Design review of a minibinder against Brevibacterium TetR

The target was the regulatory protein TetR from Brevibacterium.

Target sequence: MARKSAAVRREEILAATVEEIEATGLRALRVSDVAARLGLSASLVIYHFETKEALVAEAFDFAGRQDIDRARELAAGTASAGTDAPHDGGGDATTGAASARGSGSALQRLRDVVGWYLPSGSSRSWKIWIDAWSAGLFDAGLRATFAALDREWKSILVHLMDEAIAAGECTAPEGGTASGATRVLAFLDGLAIQVMVNSETVDTEALSTWVDDFLTRELG

Starting binder sequence: MSDYTPRQRRIYERLRREAREAAGDEDIDDEEAERRARRLLRFLDANGMAEDLYGDDWRDLLR

Predicted starting complex, target first:
């Protein structure tokens, strides 16, 4: 007898849409298949989203914001509370990792975010993002979603670079941290495409070295 | 409602029920459910889904 709120229902539909895209690809996506995953009618899905195109754009926004949230946790350093923290007022030896800055340098946290972004061992599904980029060439709603997510990613990287520079861990990249963040993302996106599309010609064991070298040259 | 066939009425009543279901906790009256059912059918038509869901008899409901 209990009814779900419209907001909860929308999130369930968005999550199911991401799962369906992962399973079949964006071109094969049907609203009815999304509905079937949830035991819903296709008309109920359309009621919430009005169009398939809106459903898709919101699904990628939903998935991208989950990735952004996790990246922000890594950037904040919510990992270990037991590292080099002093005992008292600066003593962040709690298990809570609330002392995020004490668990790793800004430069190390930047490396952690970058490492998580790449497809090897990542929780991120690169196949759906490459698929969506292709579709976004012809879909203004998807392009707007991607622009918003790109701004969030750049913001995370800029913040970490600024922090690392202020702490004396590195130097400013050529053209400033906004330009540096753009070049880092371009490099990572290109690597992800190489891994996903040209895997037979990519040495995946070398990826971390290539990324470390690139970051050293950018921030050096 | 007016002059719909029995099959058209069944389609319409299904759409009304689905509109109420989508409203969740919101309590909507019959007039609002009717407005939402008509809007839903317009969305389904715009997405090319109405014929697959309802066969041939739905077009008169769009008015």
């Amino acid at each position: 007898m209990a009814r779900k709120s419209a907001a909860v229902r929308r999130e369930e539909i968005l999550a199911a849409t991401v799962e369906e895209i992962e399973a079949t690809g964006l071109r094969a996506l049907r609203v009815s298949d999304v509905a079937a995953r949830l035991g819903l009618s296709a008309s109920l899905v359309i009621y919430h989203f009005e169009t398939k195109e809106a459903l898709v754009a919101e699904a990628f926004d939903f998935a991208g914001r989950q990735d952004i949230d996790r990246a922000r946790e890594l950037a904040a350093g919510t990992a270990s509370a037991g590292t080099d923290a002093p005992h008292d007022g600066g003593g962040d030896a709690t298990t809570g990792a609330a002392s995020a800055r004490g668990s790793g340098s800004a430069l190390q946290r930047l490396r952690d975010v970058v490492g998580w972004y790449l497809p090897s061992g990542s929780s991120r599904s690169w196949k759906i993002w490459i698929d969506a980029w292709s579709a976004g060439l012809f879909d203004a709603g998807l392009r707007a979603t991607f622009a918003a997510l790109d701004r969030e990613w750049k913001s995370i990287l800029v913040h970490l670079m600024d922090e690392a520079i202020a702490a004396g861990e590195c130097t400013a990249p050529e053209g400033g941290t906004a330009s540096g963040a753009t070049r880092v993302l371009a490099f990572l996106d290109g690597l992800a495409i190489q891994v996903m599309v040209n895997s037979e010609t990519v040495d995946t064991e070398a990826l971390s070295t290539w990324v470390d070298d690139f970051l050293t040259r950018e921030l050096g | 409602m007016s002059d719909y066939t029995p099959r058209q009425r069944r389609i319409y009543e299904r759409l009304r029920r689905e509109a109420r279901e989508a409203a969740g906790d919101e309590d909507i009256d019959d007039e609002e459910a009717e407005r939402r059912a008509r809007r839903l059918l317009r969305f389904l038509d715009a997405n090319g889904m109405a014929e697959d869901l309802y066969g041939d008899d739905w077009r008169d409901l769009l008015r």

All structures were predicted, and all changes in binding were computed from them rather than measured.

1. Binder Phe43 to Asn, in helix 2, was favored by the calculation. The phenylalanine had rested against target Ile46 and Glu50, whereas the asparagine touched only Glu50. Elsewhere, binder Glu21 lost its contact with target Leu44. Lost contacts do not explain a gain, but a small polar amide may have suited the neighborhood of a charged glutamate better than an aromatic ring did. Asn43 entered the working design.

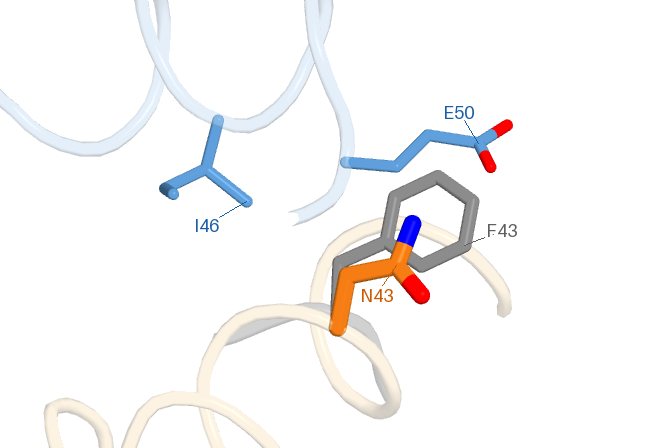
Binder Phe43 to Asn beside target Ile46 and Glu50, with the old side chain in gray, the new one in orange and target residues in blue. These views use one predicted model apiece and draw its polar contacts as dashes; the text follows the consensus of the predictions, so the two can differ.

2. Binder Met49 to Leu and Trp58 to Tyr together gave higher predicted affinity. In helix 3, the methionine had lain against target Val31, Ala42 and Ile46, and the leucine kept Val31 and Ile46. A less flexible hydrophobic side chain may have covered this nonpolar patch at a smaller cost in lost motion. Position 58, in helix 4, had no lasting contact with the target before or after, but the trial could not assign the gain to either edit alone. Both were carried forward.

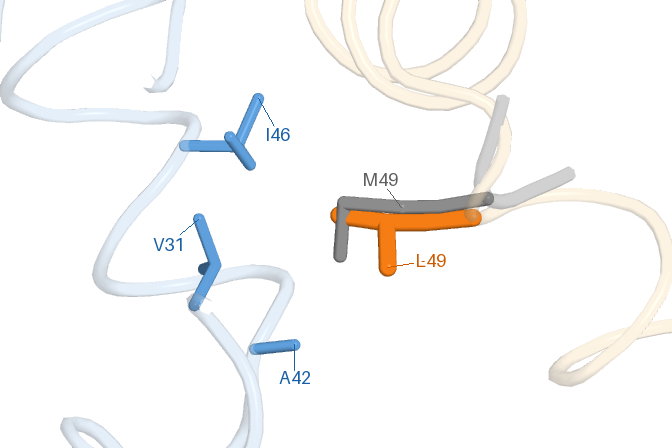
Binder Met49 to Leu, with target Val31, Ala42 and Ile46.

3. Binder Arg14 to Gln and Ala23 to Glu, both in helix 1, left predicted affinity essentially unchanged. Neither residue at position 14 engaged the target consistently. Ala23 had only grazed target Tyr47, while the glutamate lay against it and formed a hydrogen bond, and binder Ala19 also came into contact with that tyrosine. The added contacts brought no net benefit, and neither edit was kept.

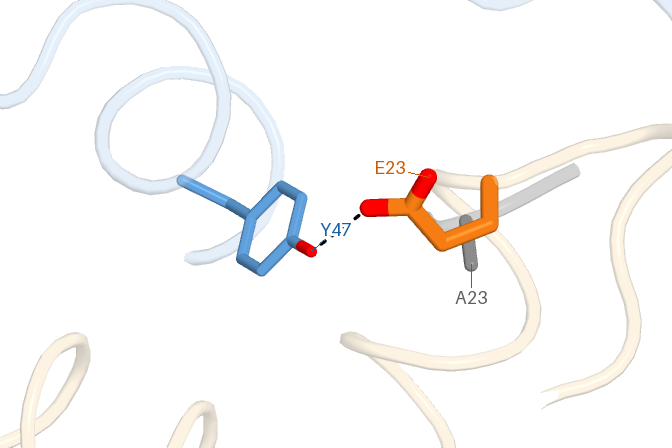
Binder Ala23 to Glu, with target Tyr47.

4. Binder Arg39 to Ala, in helix 2, had a negative predicted effect. In the working design the arginine formed a salt bridge with target Glu50, whereas the alanine made no stable contact with the target. Removing a positive charge that complemented this acidic residue was the likely cost. Arg39 stayed.

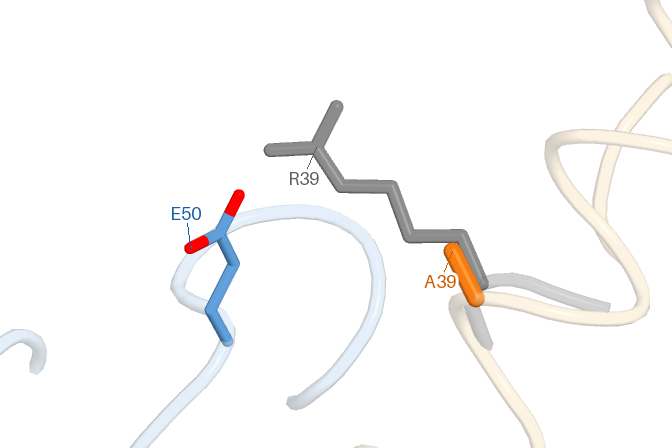
Binder Arg39 to Ala, with target Glu50.

5. Binder Leu44 to Gln, in helix 2, was strongly disfavored by the calculation. The leucine had nestled against target Ser43 and Ile46. The variant could not be placed reliably on the target, so its contacts could not be read. Plausibly, a polar amide was a poor substitute for a hydrocarbon side chain next to the target's isoleucine. The working design kept Leu44.

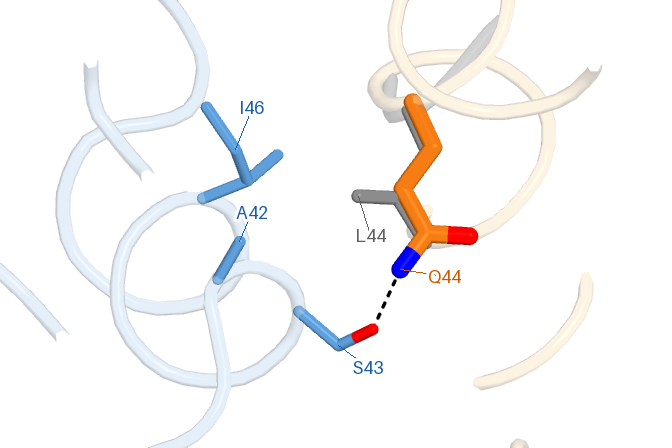
Binder Leu44 to Gln, with target Ala42, Ser43 and Ile46.

6. Binder Ala22 to Ser and Leu44 to Val lowered predicted affinity. The partners stayed the same: position 22, in helix 1, still met target Tyr47, and position 44 still met target Ser43 and Ile46. The contacts therefore did not explain the loss. The shorter valine may have filled its space less well, or the serine hydroxyl may have been costly to shield from water. Both edits were dropped.

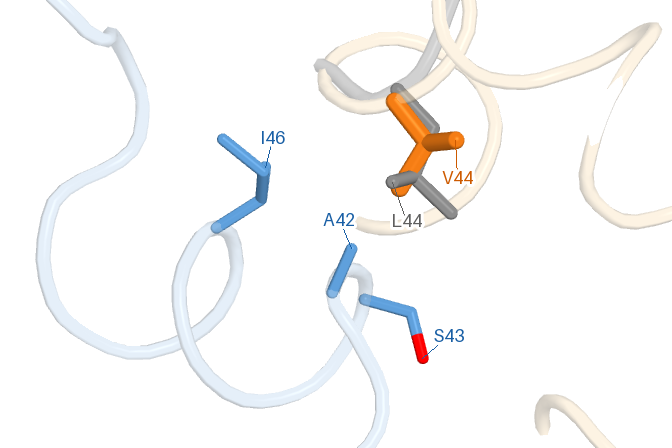
Binder Leu44 to Val, with target Ala42, Ser43 and Ile46.

7. Binder Ala22 to Ile and Leu44 to Ala had a large negative predicted effect. No dependable bound arrangement emerged to compare with the old contacts. A branched isoleucine may have crowded target Tyr47, and an alanine may have left a gap over target Ser43 and Ile46. Either or both could have been responsible, and neither was kept.

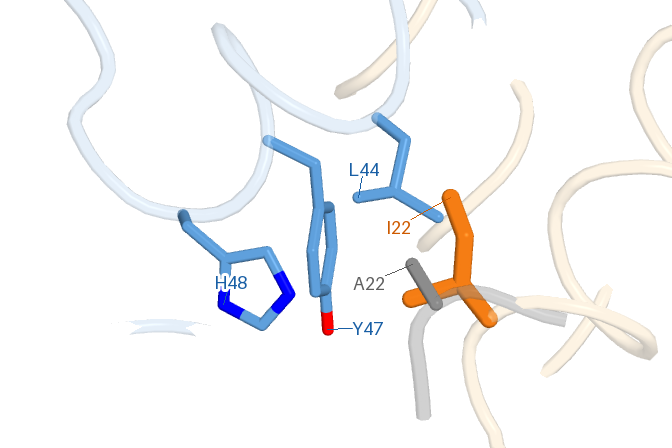
Binder Ala22 to Ile, with target Leu44, Tyr47 and His48.

8. Binder Ala23 to Glu, this time alone, was neutral in the calculation. As in trial 3, a glancing contact with target Tyr47 became close packing and a hydrogen bond, and binder Ala19 also reached the tyrosine. This made it unlikely that the edit at position 14 had been hiding a benefit. The new hydrogen bond may only have replaced similar bonds to water. Ala23 remained.

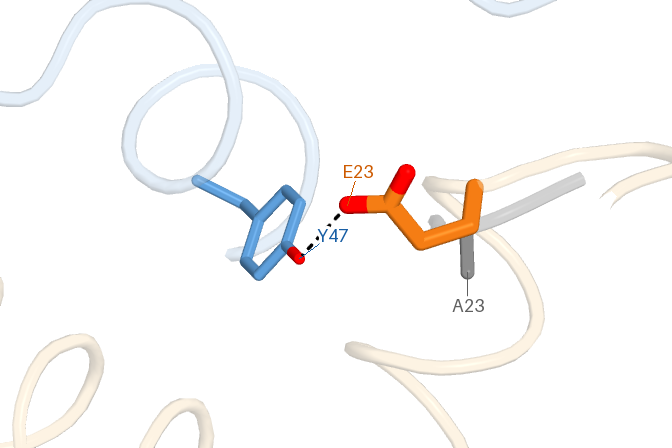
Binder Ala23 to Glu, shown beside target Tyr47.

9. Binder Gly24 to Glu and Leu53 to Phe gave much lower predicted affinity. The glycine, in the loop after helix 1, had made a backbone hydrogen bond to target Arg3. The glutamate instead lay against target Lys4, hydrogen-bonded to its backbone and formed a salt bridge with target Arg9. In helix 3, Leu53 had just brushed target Ser43, while the phenylalanine pressed on target Ala42. The loop may have needed glycine's backbone freedom or its bond to Arg3, or the ring may have been too bulky. Both edits were discarded.

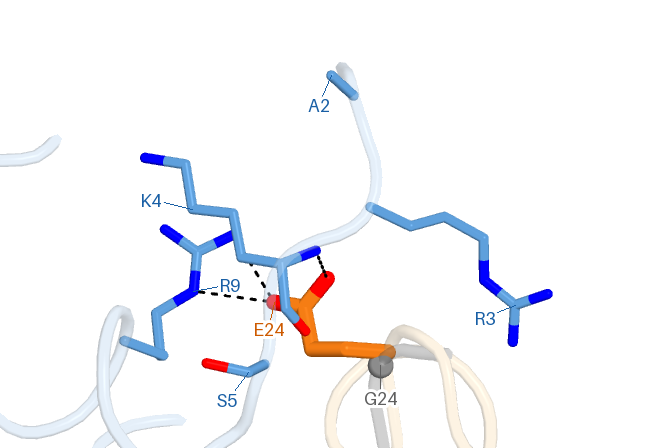
Binder Gly24 to Glu, with target Ala2, Arg3, Lys4, Ser5 and Arg9.

10. Binder Asp25 to Val, in the same loop, had no appreciable predicted effect. The aspartate had skimmed target Arg3, Lys4 and Ser5, and the valine settled against Arg3 and Lys4. Closer packing may have been offset by the loss of a negative charge near these basic residues. The working design was unchanged.

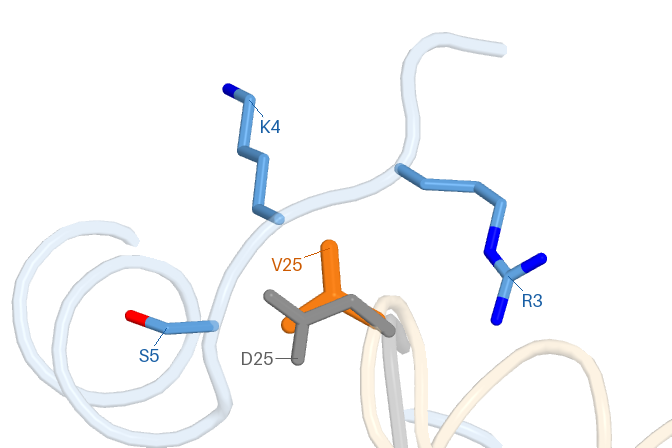
Binder Asp25 to Val, with target Arg3, Lys4 and Ser5.

11. Binder Ala22 to Leu and Tyr54 to His were heavily disfavored. The leucine kept the alanine's contact with target Tyr47 and also reached target Leu44. In helix 3, position 54 lost a marginal contact with target Ser43, while binder Asp25 in the loop gained a salt bridge with target Arg3. As in trial 7, a larger residue at position 22 may have disturbed the fit, although the histidine could also have been responsible. Neither edit was adopted.

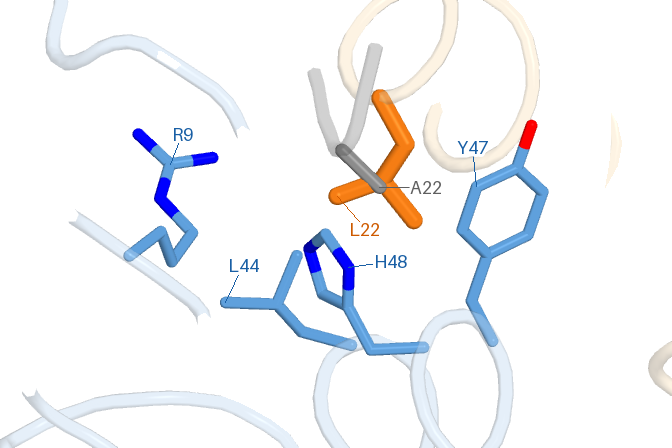
Binder Ala22 to Leu, with target Arg9, Leu44, Tyr47 and His48.

12. Binder Asn47 to Glu and Asp56 to Pro had a positive predicted effect. In helix 2, the asparagine had touched target Ile46 and hydrogen-bonded to the backbone of target Glu50 and Lys52. The glutamate kept the bond to Lys52 and rested against target Thr51, although it also came near the like charge of target Glu53. A carboxylate may have been the better partner for that backbone. Position 56, in helix 4, had no persistent target contact in either form, so any contribution from proline was probably through the binder's own shape. The edits were not tested apart, and both joined the working design.

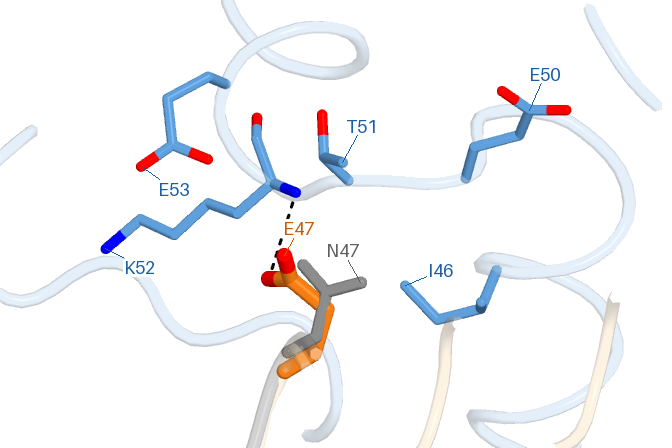
Binder Asn47 to Glu, with target Ile46, Glu50, Thr51, Lys52 and Glu53.

13. Binder Asp45 to Glu and Asp60 to Pro reduced predicted affinity. Neither position, in helices 2 and 4 respectively, held a contact with the target before or after, so the interface offered no explanation. Proline lacks a backbone amide hydrogen and may have disrupted helix 4 at this point. The edits were not kept.

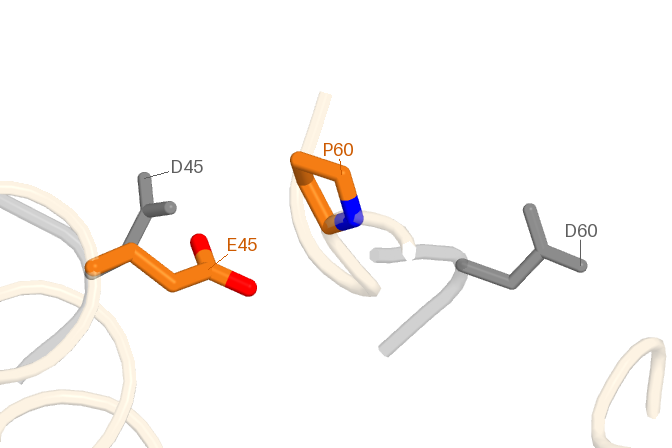
Binder Asp45 to Glu and Asp60 to Pro, with no target residue close enough to be drawn.

14. Binder Glu18 to Asp and Glu31 to Ala were disfavored by the calculation. In helix 1, the aspartate preserved the hydrogen bond to target Ser43 and added packing against target Ser43 and Leu44. Position 31, in helix 2, had no regular target partner either way. The shorter acid may have made its bond with poorer geometry, but the contacts did not reveal the cause. Both glutamates were retained.

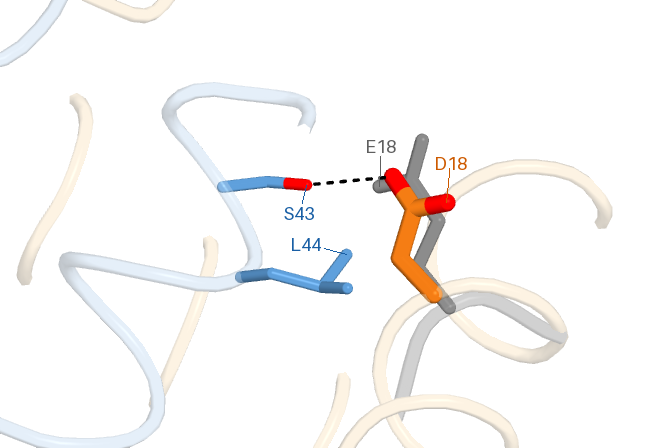
Binder Glu18 to Asp, with target Ser43 and Leu44.

15. Binder Arg20 to Glu, in helix 1, left predicted affinity about level. The arginine had made only a faint contact with target Arg3, and the glutamate formed a backbone hydrogen bond to it. Reversing the charge produced no salt bridge, which suggested that this side chain mattered little to the interface. The edit was not carried forward.

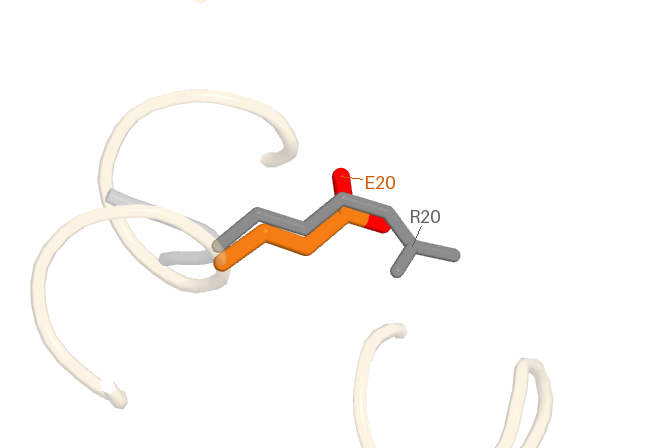
Binder Arg20 to Glu, with no target residue near enough to be drawn.

The best design was the working design from trial 12, which carried Phe43 to Asn, Asn47 to Glu, Met49 to Leu, Asp56 to Pro and Trp58 to Tyr. Its predicted affinity was much higher than that of the starting binder, and its interface was modelled with confidence.

Final binder sequence: MSDYTPRQRRIYERLRREAREAAGDEDIDDEEAERRARRLLRNLDAEGLAEDLYGPDYRDLLR

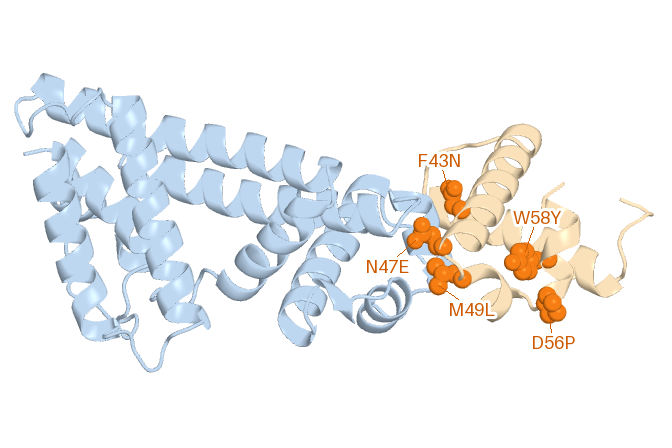
The whole final complex, with the target in pale blue, the binder in pale orange and the side chains that differ from the start as orange spheres.

The predictions favored a binder that covered target Val31, Ser43, Ile46 and Tyr47 with nonpolar side chains, supplied by binder Leu40, Leu44, Leu49 and the small Ala22. Every trial that replaced binder Leu44 or Ala22 was disfavored, although only Leu44 to Gln was tested alone. Around this center, the calculation preferred a positive charge at binder position 39 and asparagine over phenylalanine at 43, both facing target Glu50. Hydrogen bonds completed the modelled interface, from binder Glu18 to target Ser43, binder Arg36 to target Tyr47, binder Glu47 to the backbone of target Lys52, and the backbone of binder Gly24 to target Arg3. Binder Arg36 and Leu40 were never varied, and Glu47 and Leu49 each arrived with another edit.

The predictions argued most directly against making binder position 44 polar or removing Arg39. Paired edits also cautioned against shortening the side chains at binder positions 18 or 44, enlarging 22, replacing Gly24 or putting proline at 60. Extra contacts from binder positions 20, 23 and 25 did not raise predicted affinity, so a new contact was not in itself a reason to keep an edit.